# Replacing side chains in a minibinder against a Streptomyces metalloprotease

The target is a metalloprotease from Streptomyces, and the sequence used here may be just one domain of it. The site is a set of beta strands with neighboring loops and short helical stretches, and the binder is a 92-residue minibinder. All the structures and binding effects described here come from computational prediction, not from laboratory measurement.

Target sequence: MPARESTAAAVDYVLSIEYDIANLSPSGGSLTITAGGPCVEDGQRDFTVNDVRDAWPSWNDRISSFQGFNTCDVNHYEHQVRNGGDTTGPKRSMTTMGDMSNKTTGLTFG

Starting binder: QKKLPYPISLYEAKLHSLTEDGIVSSEEEAYKVAEKIFRKHFGDSDEYEVKIQKQENLYFVFFANEKKGKRHLVIVYEDGKFLVSVDLKYLQ

This is the structural model for those sequences.
Amino acid sequence: MPARESTAAAVDYVLSIEYDIANLSPSGGSLTITAGGPCVEDGQRDFTVNDVRDAWPSWNDRISSFQGFNTCDVNHYEHQVRNGGDTTGPKRSMTTMGDMSNKTTGLTFG
Amino acid sequence: QKKLPYPISLYEAKLHSLTEDGIVSSEEEAYKVAEKIFRKHFGDSDEYEVKIQKQENLYFVFFANEKKGKRHLVIVYEDGKFLVSVDLKYLQ
């Protein structure tokens, strides 16, 4: 668990809000993904969610829009990140996700 | 106290709106809204440490009770809408 009353490292950093419905609509539910630090704009991957099913099986193949925060670009993967497949490429946000709509299993943040 | 890396956390939320006649223009106002929502859904917030971050048009209000290992997130929009996390999972 996070250390209490520490500096910025104790503060959760929002990486993204992921939405079931397009256009960043929260009406179908959402996931907010956080980590212990922000993304660094150095072109490298900072965080990985290999498979959303590890936390929320019901969110597999469900994300249709998203917004990144704390300088995160978010890449959405058709398969687990370790397995690759089609992706959105890194994007700060997408109000519609085209062919990747309702197909995301893995995410990376960078 | 040892310092541990924070895990990636996923908060699932359902939307609960205030009426659209509320404007939130400061962290203090966001906290007051978030605390009221928190008390409605989770009870007394006195044992929770609160941290607030503003990004874009949202205030992220984190409630953390380290003794009980509980964390909640209330997201308050500048137009008074909000999201309330009901569950939190960690990825290990």

In the starting model, the binder's first strand lies alongside a target strand, with backbone hydrogen bonds to the target's Ser30, Thr32 and Thr34. On one side of this pairing, the binder meets the target's Ala55 and Trp56. On the other, it covers the target's Val14, Ile17 and Phe69. Each mutant is made from the running best, initially the starting binder, and compared with it.

## Leu73 to Pro and Ile75 to Val

This mutant is predicted to bind about as tightly as the starting binder, which stays the running best. Both positions lie in the binder's fourth strand. Leu73 rests on the target's Thr32, whereas proline makes no consistent contact. Ile75 only grazes the target's Ile17 and Thr32, while valine settles against Ile17. The loss and gain may offset each other.

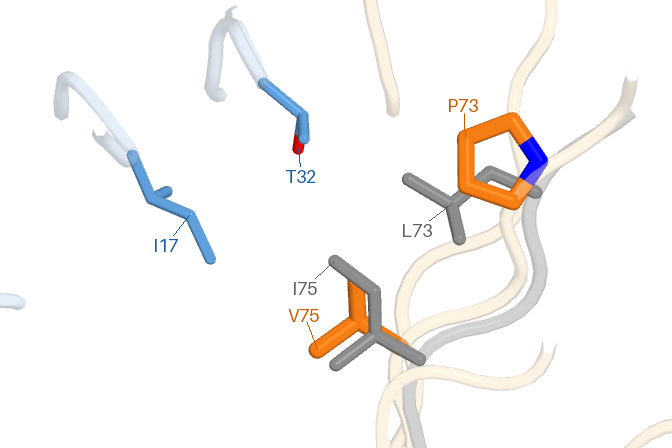
Leu73 to Pro and Ile75 to Val near the target's Ile17 and Thr32, with old side chains in gray, new ones in orange and target residues in blue. Dashes in these pictures mark polar contacts in a single prediction; the text counts only contacts that most of the models share.

## Tyr6 to Val and Gln55 to Trp

Together, these replacements are computed to be unfavorable. Valine keeps the contact that the binder's loop residue Tyr6 makes with the target's Gly36. In the second strand, tryptophan lies against the target's Phe69 and Asn70 but lacks Gln55's hydrogen bond to the Asn70 backbone. That bond may matter, though neither replacement is tested alone.

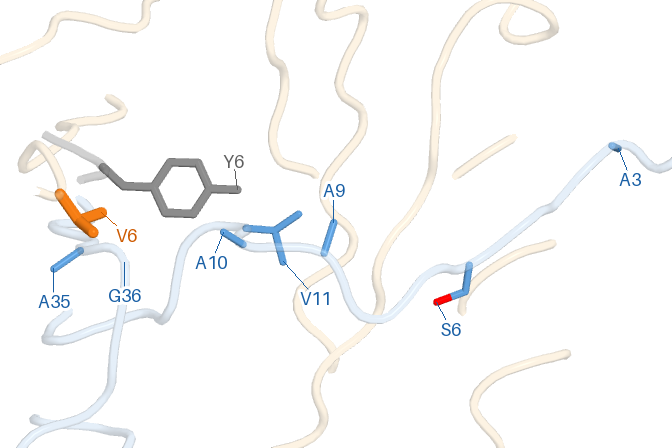
Tyr6 to Val, with target residues including Val11, Ala35 and Gly36.

## Pro7 to Lys and Gln55 to His

Predicted binding is essentially unchanged. Like the proline before it, the binder's Lys7 only skims the target around Thr34 and Ala35. His55 stays against the target's Phe69 but gives up the hydrogen bond to Asn70. That bond therefore seems dispensable, and its loss is unlikely to explain the tryptophan mutant by itself.

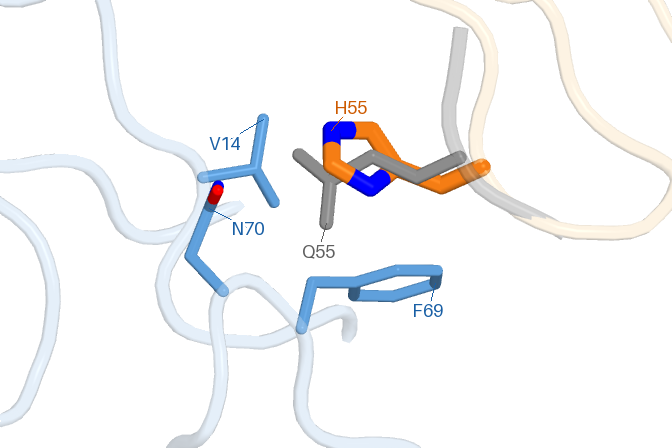
Gln55 to His beside the target's Val14, Phe69 and Asn70.

## Lys89 to Arg

Arginine is computed to be neutral here. Both side chains, in the binder's sixth strand, lie against the target's Ala55 and Trp56 and hydrogen-bond to the Ala55 backbone. Each offers a long hydrocarbon stem with a positive tip, which probably makes them interchangeable.

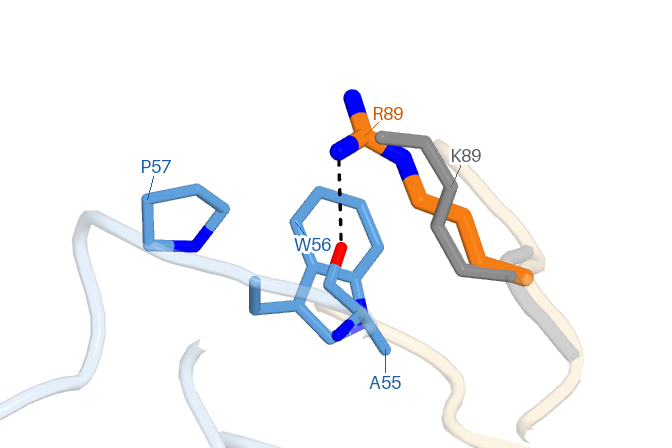
Lys89 to Arg beside the target's Ala55, Trp56 and Pro57.

## Ser9 to Ile and Leu58 to Met

This pair is predicted to bind more tightly, and the mutant becomes the running best. The binder's Ile9 keeps serine's backbone pairing with the target's Thr34, and its beta-branched shape generally suits a strand. In the third strand, Leu58 touches the target's Phe69, while flexible methionine reaches Ile17 as well.

A steadier strand or fuller hydrophobic coverage could explain the gain, but the two cannot be separated. Elsewhere, the binder's Lys51 picks up the target's Ala9, and its Lys89 loses the hydrogen bond to Ala55.

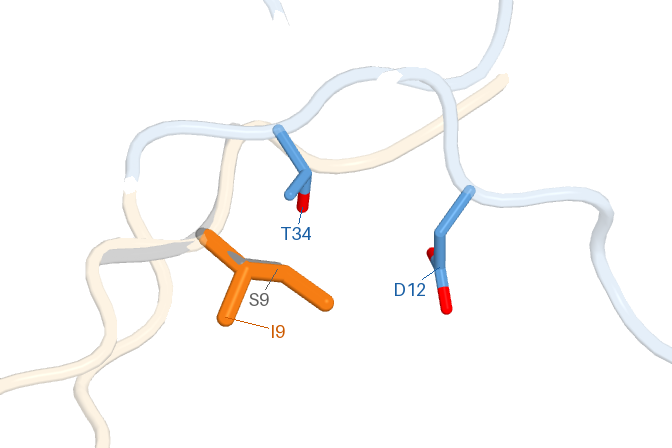
Ser9 to Ile near the target's Asp12 and Thr34.

## Tyr6 to His and Arg71 to Leu

The prediction barely moves, so neither replacement is kept. Histidine takes over tyrosine's contact with the target's Gly36. The binder's Arg71 forms a salt bridge with the target's Asp12 in the starting model but only brushes it in the running best. Leucine makes no lasting contact, and there is apparently little to lose.

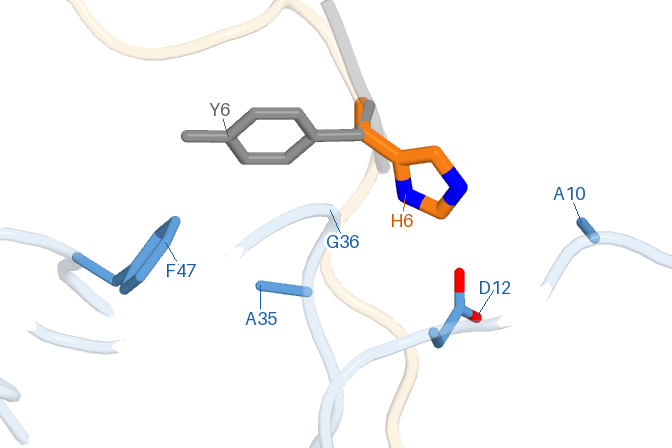
Tyr6 to His, with target residues including Ala35, Gly36 and Phe47.

## Leu10 to Lys

The lysine mutant is predicted to bind far more weakly. Leu10, in the binder's first strand, nestles among the target's Ile33, Ala55 and Trp56, with a backbone hydrogen bond to Trp56. Lysine touches Leu31 and Trp56 instead, losing that bond and the contacts with Ile33 and Ala55. The likely problem is a charged group in a hydrophobic recess that leucine fills well.

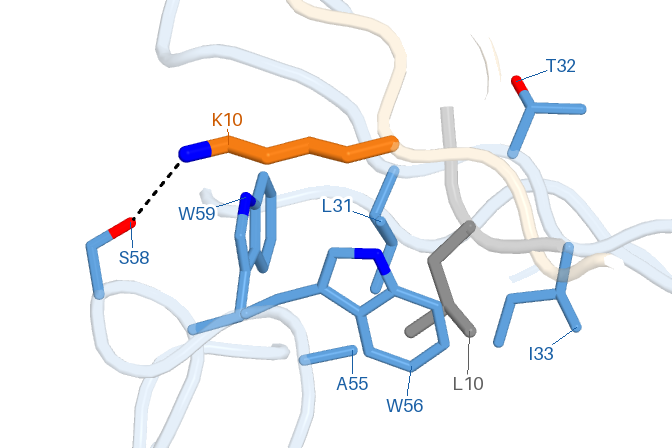
Leu10 to Lys among target residues including Leu31, Ile33, Ala55 and Trp56.

## Ile9 to Asn and His16 to Gln

The computed effect of this pair is unfavorable. The binder's Asn9 keeps the backbone pairing and adds hydrogen bonds to the target's Asp12 and Thr34. At the far end of the same strand, His16 lies against the target's Pro26 and Ser27 and hydrogen-bonds to the Pro26 backbone, all of which glutamine gives up.

Either that loss or asparagine's weaker preference for strands could be responsible. New hydrogen bonds do not guarantee a better prediction.

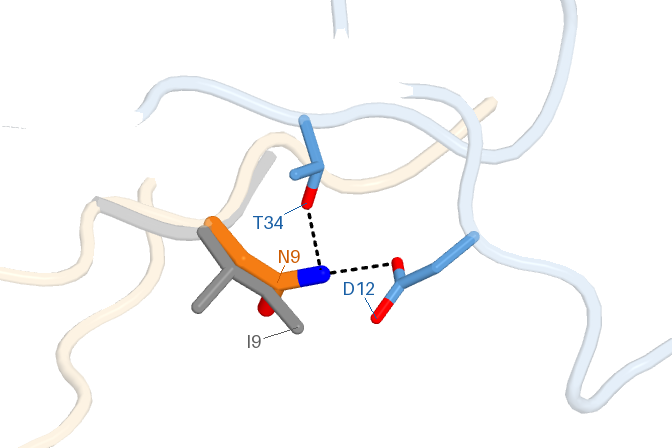
Ile9 to Asn beside the target's Asp12 and Thr34.

## Leu10 to Ala and Tyr11 to Gln

Weaker binding is predicted for this double mutant. The binder's Ala10 touches the target's Leu31 and Trp56, but loses leucine's contacts with Ile33 and Ala55 and the backbone bond to Trp56. Gln11 keeps its backbone pairing with the target's Thr32, without tyrosine's packing over Thr32 and Thr34. Both replacements shrink the covered surface, so either may contribute.

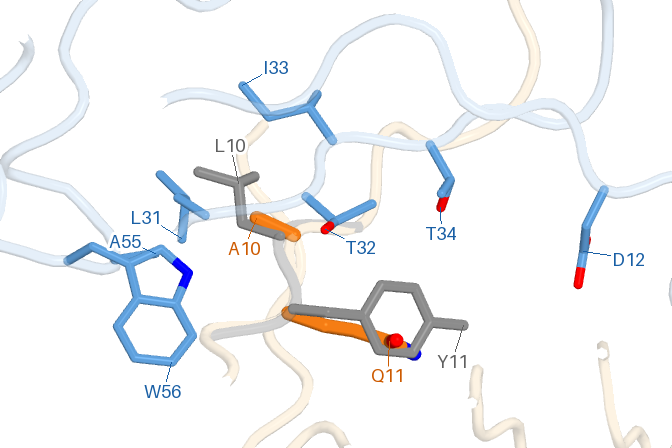
Leu10 to Ala and Tyr11 to Gln, with target residues including Thr32, Ile33, Thr34 and Trp56.

## Tyr11 to Ile

On its own, isoleucine at binder position 11 is computed to be unfavorable. The backbone pairing with the target's Thr32 survives, but side-chain packing on Thr32 and Thr34 disappears. A new salt bridge between the binder's Glu12 and the target's Arg62 does not make up the difference. Being hydrophobic and suited to strands seems insufficient here, where a broad ring can span both threonines.

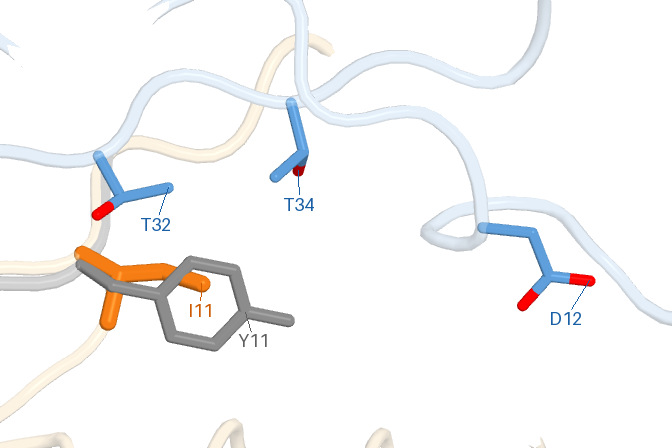
Tyr11 to Ile near the target's Asp12, Thr32 and Thr34.

## Tyr6 to His and Ala13 to Glu

This mutant is predicted to bind much like the running best and is not carried forward. The binder's His6 extends tyrosine's contact with the target's Gly36 to Ala35 and Phe47, and hydrogen-bonds to the Gly36 backbone. Glu13 keeps alanine's backbone pairing with the target's Ser30 and adds hydrogen bonds to Ser30 and Thr32. The richer contacts do not explain the flat result, though stripping water from a charged glutamate may carry a cost.

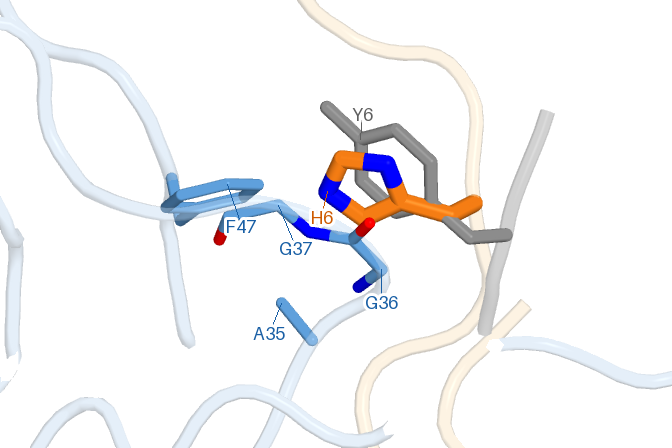
Tyr6 to His beside the target's Ala35, Gly36, Gly37 and Phe47.

## Phe60 to Trp and Lys89 to Asp

With these two replacements, the binder is predicted to bind more weakly. Trp60, in the third strand, covers the target's Val14, Ile17 and Phe69 just as phenylalanine does. The short, acidic Asp89 hardly reaches the target's Ala55 and loses lysine's contact with Trp56. That is the more visible change, but the bulkier tryptophan could also contribute.

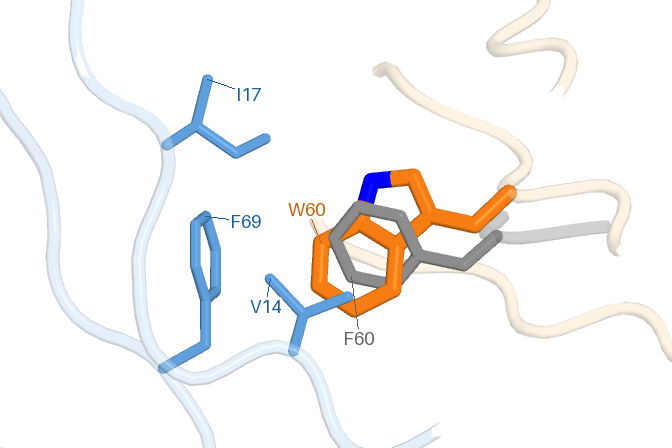
Phe60 to Trp against the target's Val14, Ile17 and Phe69.

## Glu49 to Ala

The replacement is computed to make little difference. Neither glutamate nor alanine at this position in the binder's second strand holds a contact with the target, so removing the charge leaves the interface largely as it is.

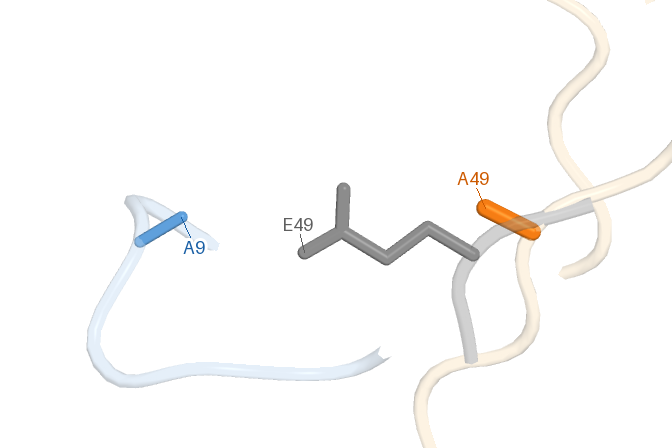
Glu49 to Ala, shown with the target's Ala9.

## Ala13 to Gln

Glutamine is computed to be favorable, and this mutant takes over as the running best. The binder's Gln13 preserves the backbone pairing with the target's Ser30 and adds a hydrogen bond to Thr32, which alanine's methyl group cannot make.

Glutamate also reaches Thr32, yet brings no gain. A neutral amide may supply the bond without the cost of shielding a charge, although the glutamate mutant also carries His6.

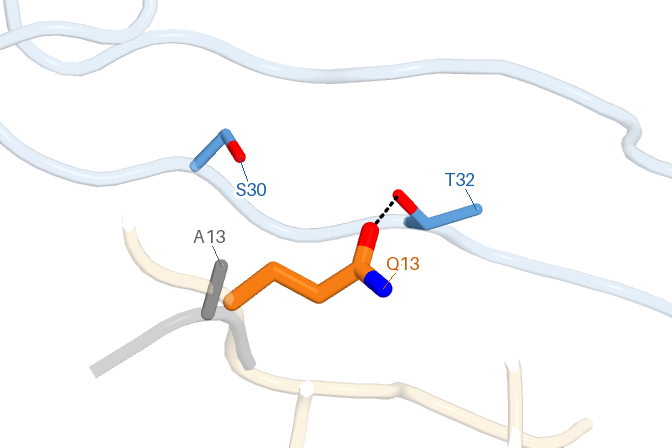
Ala13 to Gln beside the target's Ser30 and Thr32.

## Glu66 to Ile

Predicted binding stays about level, and the running best stands. In a binder loop, Glu66 only brushes the target's Ala9, and isoleucine just as lightly brushes Ala8. A hydrophobic side chain seems to find little to cover at this edge.

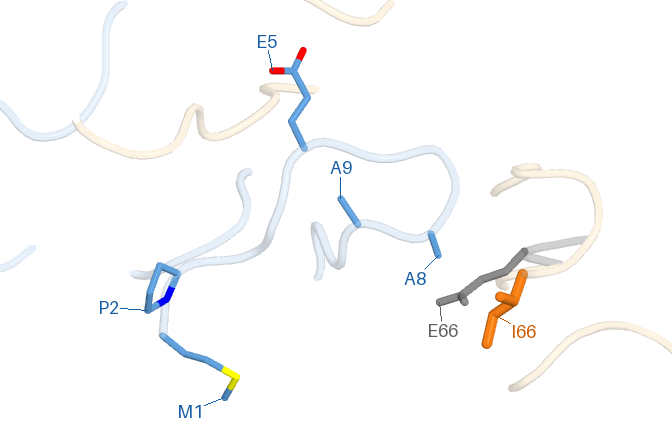
Glu66 to Ile near target residues including Glu5, Ala8 and Ala9.

## Tyr6 to Phe and Lys89 to Leu

This combination is computed to be unfavorable. The binder's Phe6 touches the target's Gly36, a contact Tyr6 no longer holds in the running best. Leu89 keeps lysine's contact with the target's Ala55 but misses Trp56. The aspartate mutant loses Trp56 too, suggesting that reach matters here, though both results involve a second replacement.

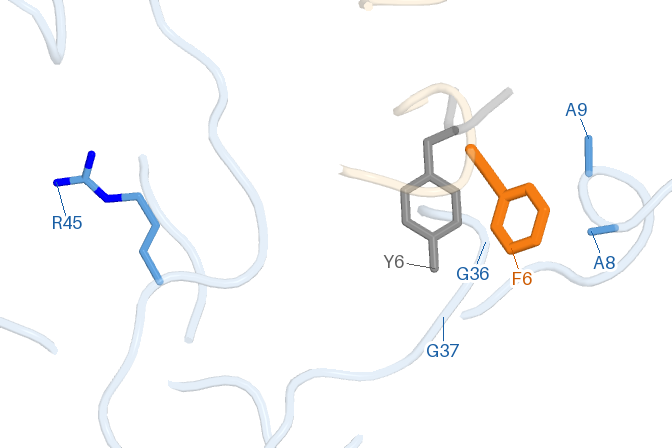
Tyr6 to Phe, with target residues including Gly36, Gly37 and Arg45.

## Tyr11 to Gln

Tested alone, this replacement is predicted to make the binder bind more weakly. The backbone stays paired with the target's Thr32, but the ring's packing on Thr32 and Thr34 is gone, as is the contact between the binder's Leu73 and Thr32. Polar glutamine and hydrophobic isoleucine both fall short, which points to tyrosine's size and flat shape.

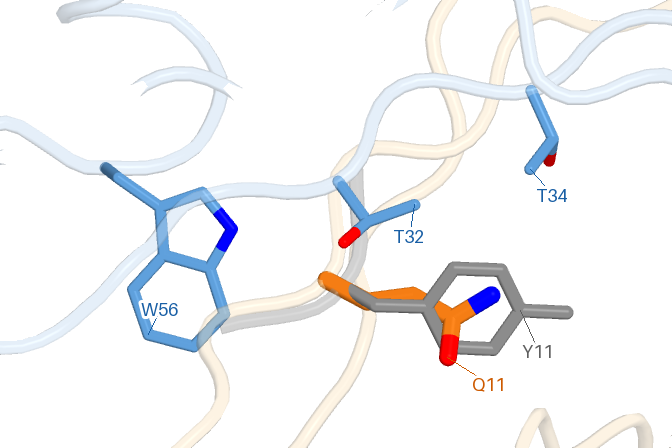
Tyr11 to Gln near the target's Thr32, Thr34 and Trp56.

## Gln53 to Lys and Glu56 to Leu

No appreciable change in binding is predicted, and the pair is left behind. In the binder's second strand, Lys53 retains glutamine's hydrogen bond to the backbone of the target's Asp12 and also leans against that residue. In the following loop, Leu56 packs against the target's Gln67 and Phe69, which glutamate only grazes. These added contacts may be too peripheral to matter.

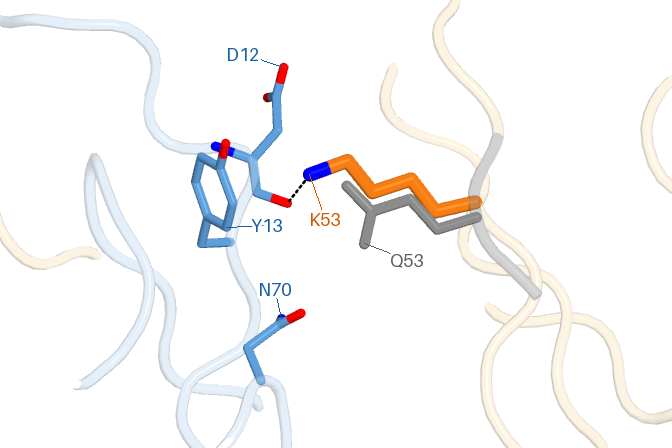
Gln53 to Lys beside the target's Asp12, Tyr13 and Asn70.

## The final design and what the target wants

The best design overall carries Ser9 to Ile, Ala13 to Gln and Leu58 to Met. It is predicted to bind far more tightly than the starting binder, and its interface is modelled with confidence.

Final binder: QKKLPYPIILYEQKLHSLTEDGIVSSEEEAYKVAEKIFRKHFGDSDEYEVKIQKQENMYFVFFANEKKGKRHLVIVYEDGKFLVSVDLKYLQ

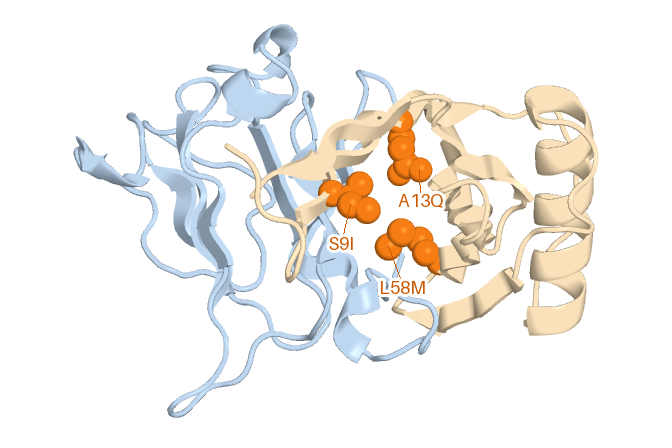
The final complex, with the target in pale blue, the binder in pale orange and the side chains that differ from the start as orange spheres.

The predictions favor a binder strand paired with the target's Ser30, Thr32 and Thr34. Along it, binder position 10 suits a leucine-sized hydrophobic side chain among the target's Ile33, Ala55 and Trp56. Position 11 suits tyrosine's broad ring over the two threonines, and position 13 suits a neutral glutamine that hydrogen-bonds to Thr32.

Isoleucine at binder position 9 and methionine at 58 are favored as a pair, with Met58 joining Phe60 over the target's Ile17 and Phe69. At binder position 89, a long lysine or arginine that reaches the target's Trp56 appears to fit.

The predictions argue most strongly against lysine at binder position 10, and also against trading away the ring at 11. More tentatively, they discourage shorter side chains at 89. Replacements at the binder's edges, such as positions 49, 56 and 66, bring no predicted gain, even when they add contacts.